The target was the septation regulator SpoVG from Eubacteriales, with the sequence: MTITDIKIRKLIDEGKVRAVVSVTFDDSLVCHDIRVIAGEQREFIATPSRRTSDGTFIDIVHPINSAFRTFLEESVLKAYHEELDRRSQQQAPGE

The starting antibody Fv, numbered sequentially along each chain, was: VH: QVQLVQSGAEVRKPGASVKVSCKASGDTFLYDATSWVRQAPGQGLEWMGSISLYRAILAYAQKFQGRVTITADESTSTAYMELSSLRSEDTAIYYCARQEPNKPGLDSWGKGTLVTVSS VL: DIQMTQSPSTLSASIGDRVTITCRASEGINKGLAWYQQKPGKAPKLLIYKASTLQSGAPSRFSGSGSGTDFTLTISSLQPDDFATYYCQQYYSDVKTFGGGTKLEIK

Backbone model:
């Protein structure tokens, strides 16, 4: 399974959620609402979840093995930091 | 199976603070929620609060709001509960308990930490 | 915080009896309710979640029912190992609450 596109849909400056991300797999399947979370020691990702009627959160889409979880997380975090860099360069004077 | 190992018994005077630790085994701590539940001698269970790093949730029971602080350190897989302005009625066994991210219920519990508050 | 009222506070029963314990929430919690068993000197143990789903490893003689505000825990045929204190807990909100407990004693 290959990641073929990553889009940073929203950057968030406050709180623990720092970005909302869409990931396209094999040019065929998009997963929306992947979130970049600022943890105390490191950044990580959370996959899409919903709150069920009994109050429990469940992941709608998630990696089922640690190798793929690591690959997805590293790919998303790389794209997130590239977008941060791009935005900081765009804020330079001179339109 | 996640195992939860809690810090040892504590004795404190009224007005002091106490900080209890809860170390989780395995590699799922980031994803799991940790709750703190206390039980005074001869009394029932009392939920104090919970933390989930993965879900970005930190919640406290209203009774403890302002006196309890719950934190978590992913690098050591350890959750902490600190209770300040101790009174004699805070004498209790303090449990940590774990919930996995996609299933309700506290399915692993520490053995408890006795905190005694006496003058 | 959602209040959980549990009854009875103490119940005496004999081996083989059918036992029912009730729990009421101060507001609707759907099926966001768990049941725990606690024996003296030990941490609580999860028995039931989602009001009626039996936890892996829990004996099949335990069952739960209810939705909204009124819930029951039933032991179909009481065994010696079942003498303990039982707690309901709502987890519907981020702020959880336990019921006051029901101590089940041998008659």
């Amino acid at each position: 399974m290959t990641i073929t596109d990553i889009k940073i849909r929203k950057l968030i400056d406050e709180g623990k959620v720092r970005a909302v991300v869409s990931v396209t797999f094999d040019d065929s399947l998009v997963c929306h609402d992947i979130r970049v979370i600022a943890g105390e020691q490191r950044e990580f990702i959370a996959t899409p979840s919903r709150r069920t009627s009994d109050g429990t959160f469940i992941d709608i889409v998630h990696p089922i093995n640690s190798a793929f979880r690591t690959f997805l997380e590293e790919s998303v975090l790389k794209a997130y930091h590239e977008e941060l860099d791009r935005r900081s360069q765009q804020q330079a004077p001179g339109e | 199976q996640v195992q939860l190992v809690q810090s040892g018994a504590e004795v404190r005077k009224p007005g002091a603070s106490v900080k209890v630790s809860c170390k989780a085994s395995g590699d799922t701590f980031l994803y799991d929620a940790t709750s703190w539940v206390r039980q005074a001698p001869g009394q029932g269970l009392e939920w104090m609060g919970s933390i989930s790093l993965y879900r970005a949730i930190l919640a406290y029971a209203q009774k403890f709001q302002g006196r309890v602080t719950i934190t978590a350190d992913e690098s050591t897989s350890t959750a902490y509960m600190e209770l300040s302005s101790l009174r004699s009625e805070d004498t209790a066994i303090y449990y940590c308990a774990r919930q996995e991210p996609n299933k309700p219920g506290l399915d692993s519990w520490g053995k408890g930490t006795l905190v005694t508050v006496s003058s | 915080d959602i209040q959980m009222t549990q009854s009875p506070s103490t119940l005496s029963a004999s081996i083989g009896d059918r036992v029912t314990i009730t729990c009421r929430a101060s507001e609707g919690i759907n099926k966001g309710l768990a049941w725990y068993q606690q024996k003296p000197g030990k941490a609580p143990k999860l028995l039931i979640y989602k009001a009626s789903t039996l936890q892996s490893g829990a004996p099949s003689r335990f069952s739960g029912s209810g939705s909204g505000t009124d819930f029951t825990l039933t032991i179909s045929s009481l065994q010696p190992d079942d003498f303990a204190t039982y707690y309901c807990q709502q987890y519907y909100s981020d702020v959880k609450t336990f019921g006051g407990g029901t101590k089940l004693e041998i008659k």

All structures and binding outcomes described here were computed, and none was measured.

The first step combined heavy Y54R and I57T in CDR-H2. Heavy Y54 had rested against target A46 and D59 and hydrogen-bonded to T47 and D59, while heavy I57 had lain against target F57. The pair was predicted to diminish binding and was dropped. The arginine formed a salt bridge with D59, but the threonine found no stable partner, and contacts shifted elsewhere, with heavy L30 leaving target F44 and heavy Y31 leaving target R69. The added charge pair probably could not repay the lost packing.

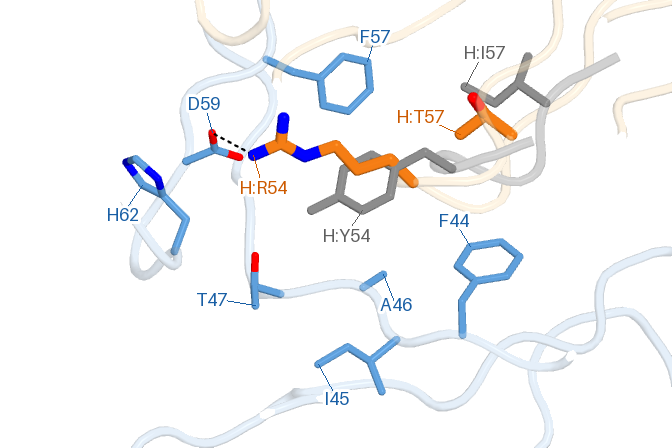
Heavy Y54R and I57T near target A46, T47, F57 and D59, with old side chains in gray, new ones in orange and target residues in blue. Only one of the repeated predictions is pictured each time, with dashes for its possible hydrogen bonds; the text follows the consensus of the predictions, so the two can differ.

The second step introduced heavy R55N and N102V. Both original residues had engaged target D59: R55 through a salt bridge, while also lying against target F57, and N102 through hydrogen bonds to its side chain and backbone. The calculation strongly disfavored the variant. No reliable binding mode emerged, so new contacts could not be assigned. Removing a positive charge and a hydrogen-bonding amide together may have left the aspartate poorly compensated.

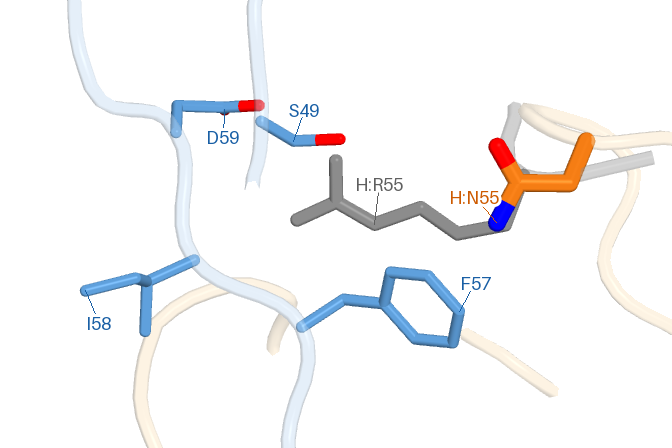
Heavy R55N near target S49, F57 and D59, with the variant superimposed on the earlier design's pose.

Heavy Y31R, Y54L and R55K came next. Y31 had leaned on R69 in a target helix, while Y54 and R55 had covered target A46, F57 and D59. This combination also ranked far worse, and its placement on the target was uncertain. An arginine facing R69 could be repelled, leucine cannot reproduce tyrosine's hydrogen bonds, and lysine lacks arginine's flat group for lying against a ring. Any of these might have contributed.

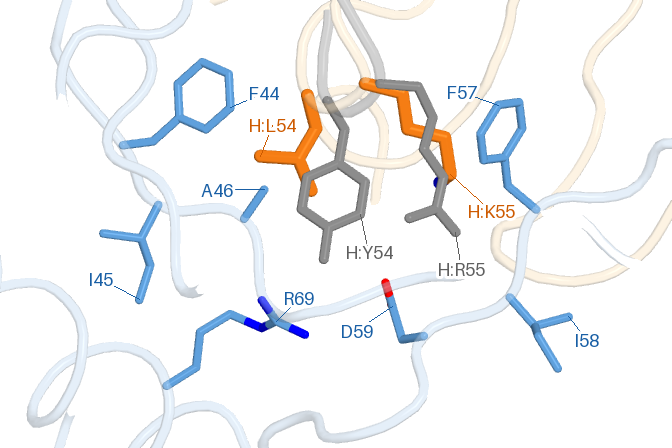
Heavy Y54L and R55K near target F44, A46, F57 and D59, overlaid on the earlier design's pose.

The fourth step made light Y91I and D94I in CDR-L3, where Y91 had packed against and hydrogen-bonded to target D54, and D94 had formed a salt bridge with target R51. Predicted binding was essentially unchanged, and the starting design was retained. Both isoleucines only grazed the target. However, light K31 gained a backbone hydrogen bond to D54, and light K96 no longer sat close to the similarly charged R51. Either the original contacts contributed little or these adjustments offset their loss.

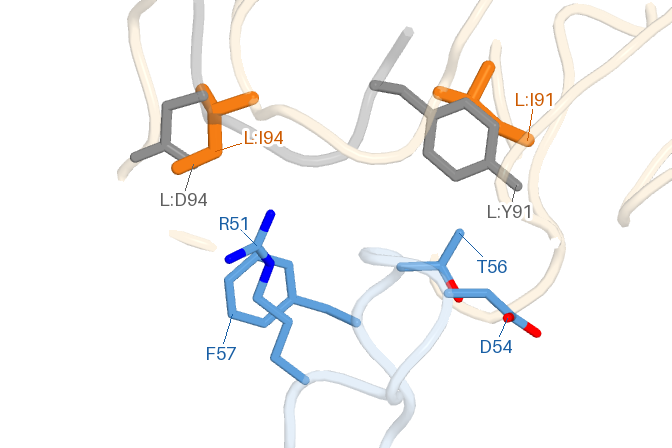
Light Y91I and D94I beside target R51, D54, T56 and F57.

The fifth step was a single substitution, heavy L30F, at a CDR-H1 position that packed against F44 on a target strand. It was predicted to boost binding and became the best design so far. The phenylalanine kept the contact with F44, plausibly offering that ring a broader, flatter surface. The heavy framework also engaged the neighboring target loop, with A72 forming a backbone hydrogen bond to Q41 and E74 packing against R42, although heavy Y54 lost its hydrogen bond to target T47.

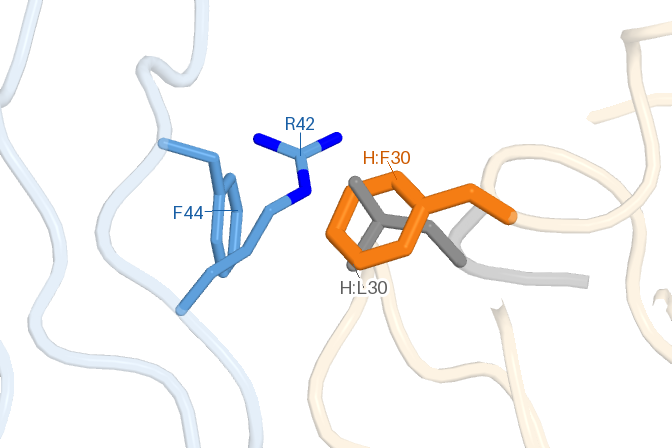
Heavy L30F beside target R42 and F44.

On this new background, the sixth step tested heavy D27A, Y31L and P101D. D27 had hydrogen-bonded to target S66, Y31 had contacted target R69, and P101 had only brushed target F57. The result was a large predicted loss, with no dependable model of the complex. Possible causes included the missing hydrogen bond, the loss of the ring beside R69, and a new negative charge near target D59.

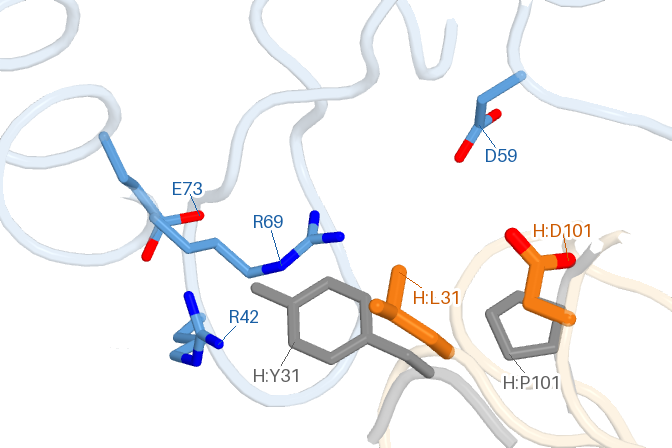
Heavy Y31L and P101D with target R42, D59, R69 and E73, shown on the earlier design's pose.

The seventh step joined heavy N102S to light Y91L and S93K. N102 had packed against target D59 and bonded to its backbone, Y91 had bonded to target D54, and S93 had lain at the fringe of target R51. The set was computed to be highly unfavorable. The shorter serine bonded to the backbone of target F57 instead, the leucine made only glancing contact, and the lysine had no consistent partner. Because light Y91 had earlier been replaced without net cost, suspicion fell more on the loss of N102, though it was not isolated.

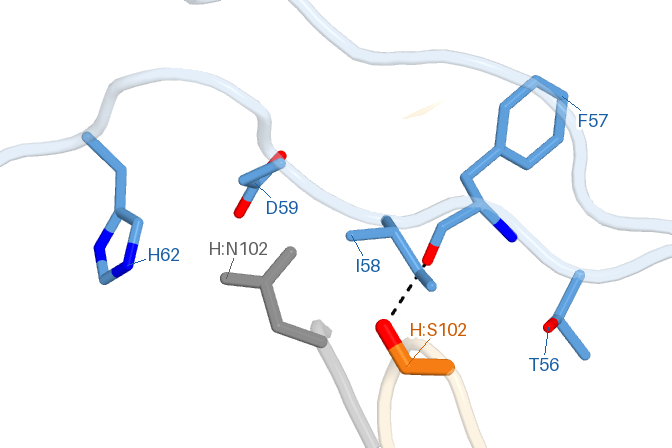
Heavy N102S near target T56, F57, I58 and D59.

Heavy Y31F and light D94Y followed. The tyrosine had rested on target R69, while the aspartate made only marginal contact with target R51 in this background. The variant ranked far worse. The phenylalanine still met R69, and the new tyrosine packed against target R51 and F57, while heavy Y54 left target D59 and bonded to T47. These contacts did not readily explain so large a drop. The hydroxyl of heavy Y31 may have mattered, or the bulky light-chain ring may have disturbed the fit.

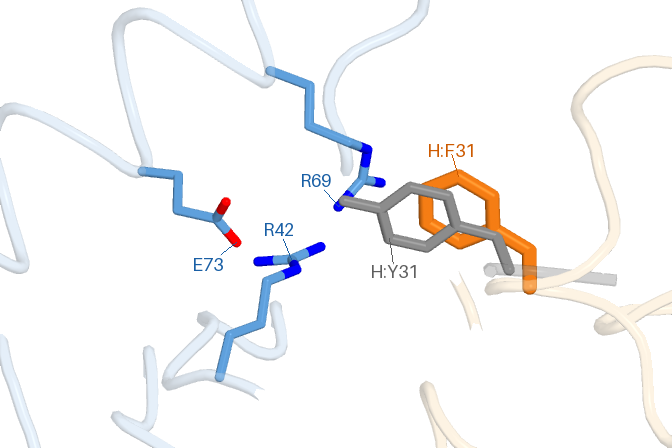
Heavy Y31F with target R42, R69 and E73.

The ninth step paired heavy Y54F with P101V. Y54 had packed against target F44, A46 and D59 and hydrogen-bonded to D59, whereas P101 had scarcely reached target F57. The calculation disfavored the pair. The phenylalanine preserved the packing on F44 and A46 but lost D59, which the valine only skimmed. This suggested that position 54 benefited from a hydroxyl as well as a ring, although replacing the proline could also have altered CDR-H3.

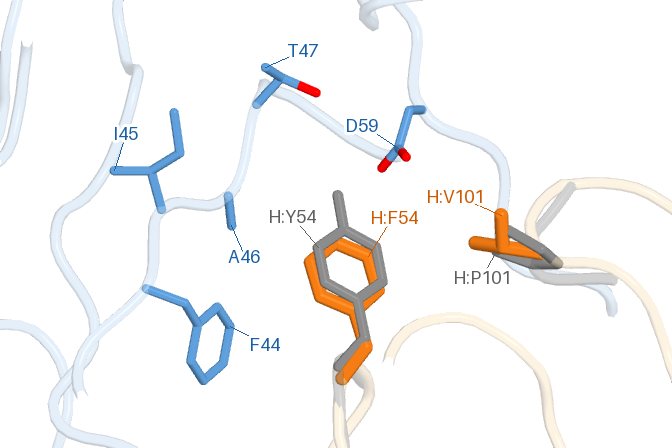
Heavy Y54F and P101V near target F44, A46, T47 and D59.

The tenth step made light V95A, at a CDR-L3 position with no persistent target contact. The calculation was indifferent to it, and it was not kept. The alanine likewise stayed clear of the target, consistent with a side chain outside the interface.

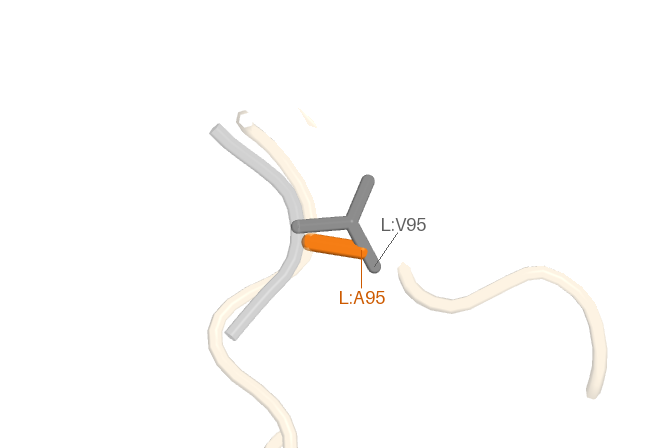
Light V95A, with no target residue near enough to be drawn.

Heavy F30V and Y31W then altered the neighbors that packed against target F44 and R69, respectively. Together they were predicted to diminish binding sharply. Each new residue still touched the same partner, but heavy Y54 lost contact with F44, and the backbone hydrogen bonds from heavy A72 and E74 to target Q41 disappeared. A smaller residue at position 30 beside a larger one at 31 may have changed how CDR-H1 and the adjacent framework sat on the target.

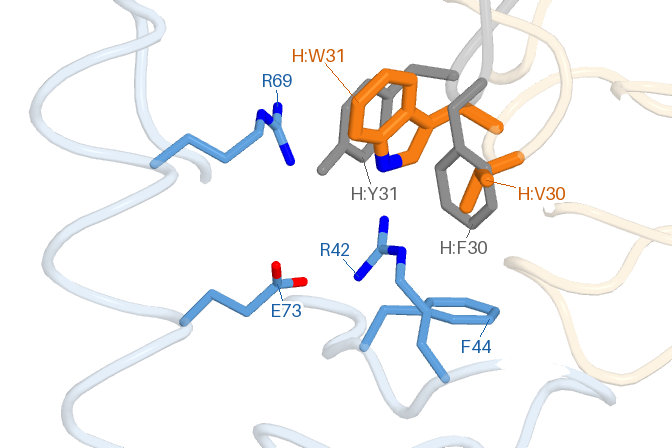
Heavy F30V and Y31W beside target F44, R42, R69 and E73.

The twelfth step tested light Y92K alone. The tyrosine had packed against target D54, and its backbone had hydrogen-bonded to target R51. The variant ranked about level with the best design so far and was not adopted. The lysine kept the packing on D54 without forming a salt bridge, and the bond to R51 was lost. Heavy R55 gained a hydrogen bond to target S49 while heavy Y54 left D59. An aromatic ring was apparently dispensable at light position 92.

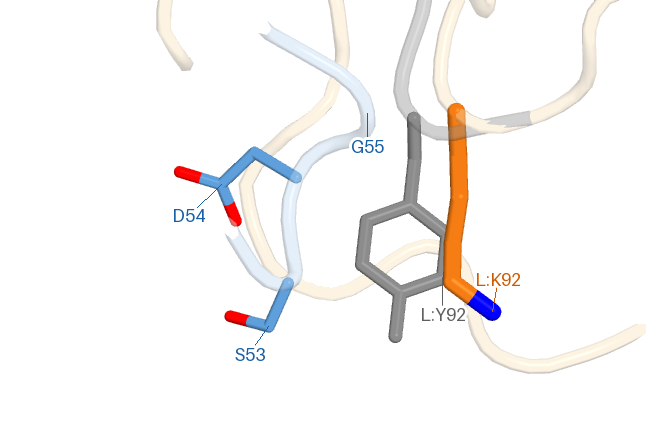
Light Y92K beside target S53, D54 and G55.

The thirteenth step introduced heavy L53I and A56V in CDR-H2. L53 had only lightly touched target Q41 and F44, and A56 had hardly reached target K16. The pair was computed to be favorable and was carried forward. The isoleucine now packed against F44 and the valine against K16, and heavy D73 gained a hydrogen bond to Q41. Heavy A72 lost its bond to Q41, and heavy Y54 released D59, bonding to target T47 in this design. The branched side chains probably filled loosely packed space, though their separate contributions were unknown.

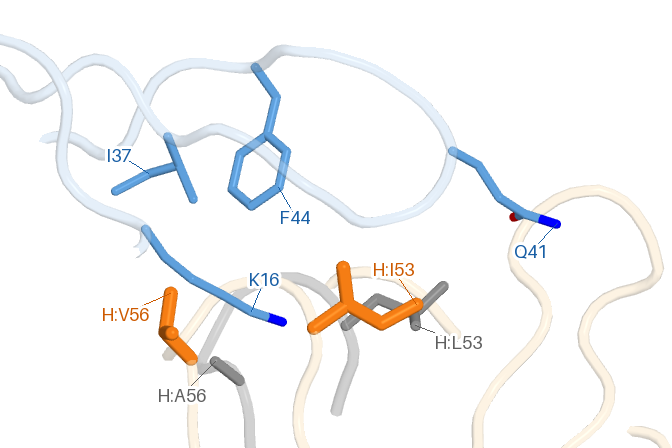
Heavy L53I and A56V near target K16, I37, Q41 and F44.

Heavy I53K, Y54W and R55G were then made in the same loop. I53 had contacted target F44; Y54 had packed against F44 and A46 and hydrogen-bonded to T47; and R55 had lain on target F57 while pairing with D59. The calculation disfavored this set heavily and could not place the antibody with confidence. Putting a charge beside F44, enlarging the ring and removing the arginine side chain probably disrupted much of the grip of CDR-H2.

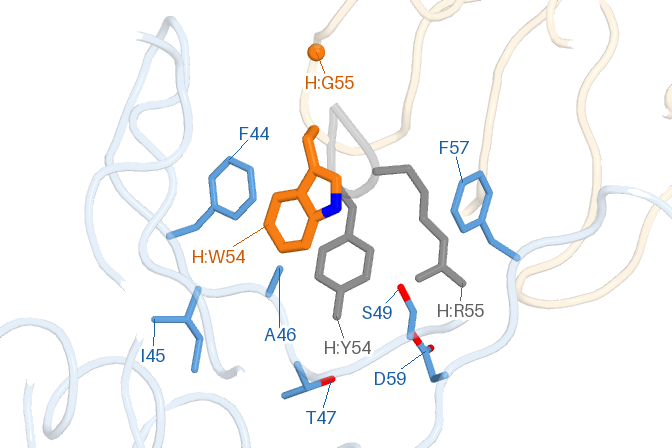
Heavy Y54W and R55G near target F44, A46, T47, F57 and D59, superimposed on the earlier design's pose.

The fifteenth step combined heavy P101N with light N30S and Y92K. P101 had been in faint contact with target F57, N30 had packed against target S53, and Y92 had contacted target D54 and, through its backbone, R51. The combination gave a predicted gain and was kept. The serine hydrogen-bonded to S53 and packed against both S53 and D54, the lysine lay against D54, and the asparagine had no lasting target contact. Heavy N102 lost its packing and backbone bond with target D59, although it still hydrogen-bonded to that residue. Since Y92K alone had been neutral earlier, a closer fit of the small serine to this polar loop was a plausible cause, but an indirect effect of P101N could not be excluded.

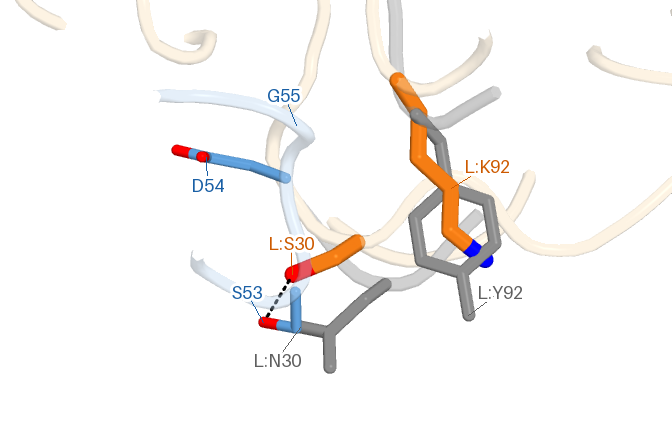
Light N30S and Y92K beside target S53, D54 and G55.

This variant was the best overall, ranking far better than the start with a confidently predicted interface. It carried heavy L30F, L53I, A56V and P101N and light N30S and Y92K: VH: QVQLVQSGAEVRKPGASVKVSCKASGDTFFYDATSWVRQAPGQGLEWMGSISIYRVILAYAQKFQGRVTITADESTSTAYMELSSLRSEDTAIYYCARQENNKPGLDSWGKGTLVTVSS VL: DIQMTQSPSTLSASIGDRVTITCRASEGISKGLAWYQQKPGKAPKLLIYKASTLQSGAPSRFSGSGSGTDFTLTISSLQPDDFATYYCQQYKSDVKTFGGGTKLEIK

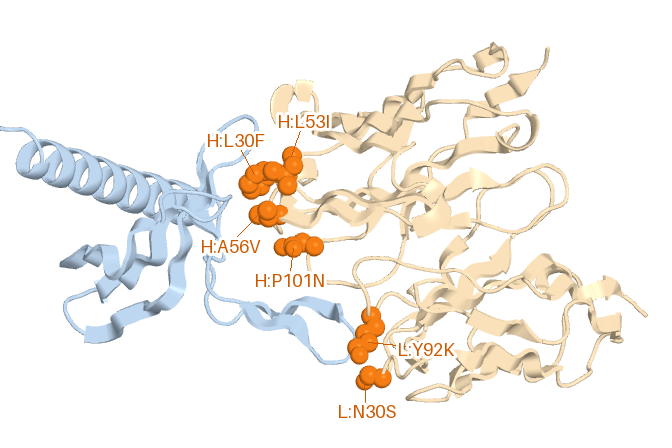
The whole final complex, with the target in pale blue, the binder in pale orange and side chains that differ from the start as orange spheres.

Taken together, the predictions favored an interface carried mainly by the heavy chain, with hydrophobic packing around target F44 and polar partners for target D59. F44 was best served by phenylalanine at heavy 30, the only gain traced to a single substitution, together with isoleucine at 53 and tyrosine at 54, whose hydroxyl could reach target T47. Valine at heavy 56 covered target K16, and isoleucine at 57 covered target F57. Arginine at heavy 55 and asparagine at 102 satisfied D59, tyrosine at heavy 31 met target R69, and heavy framework D73 and E74 engaged target Q41 and R42. The light chain was more tolerant at positions 91, 92, 94 and 95, and a small hydroxyl-bearing residue at light 30 appeared to suit the target loop at S53 and D54. The calculations argued against replacing heavy Y31, Y54, R55 or N102: every variant that did so ranked worse, even with similar side chains, although each also carried other substitutions.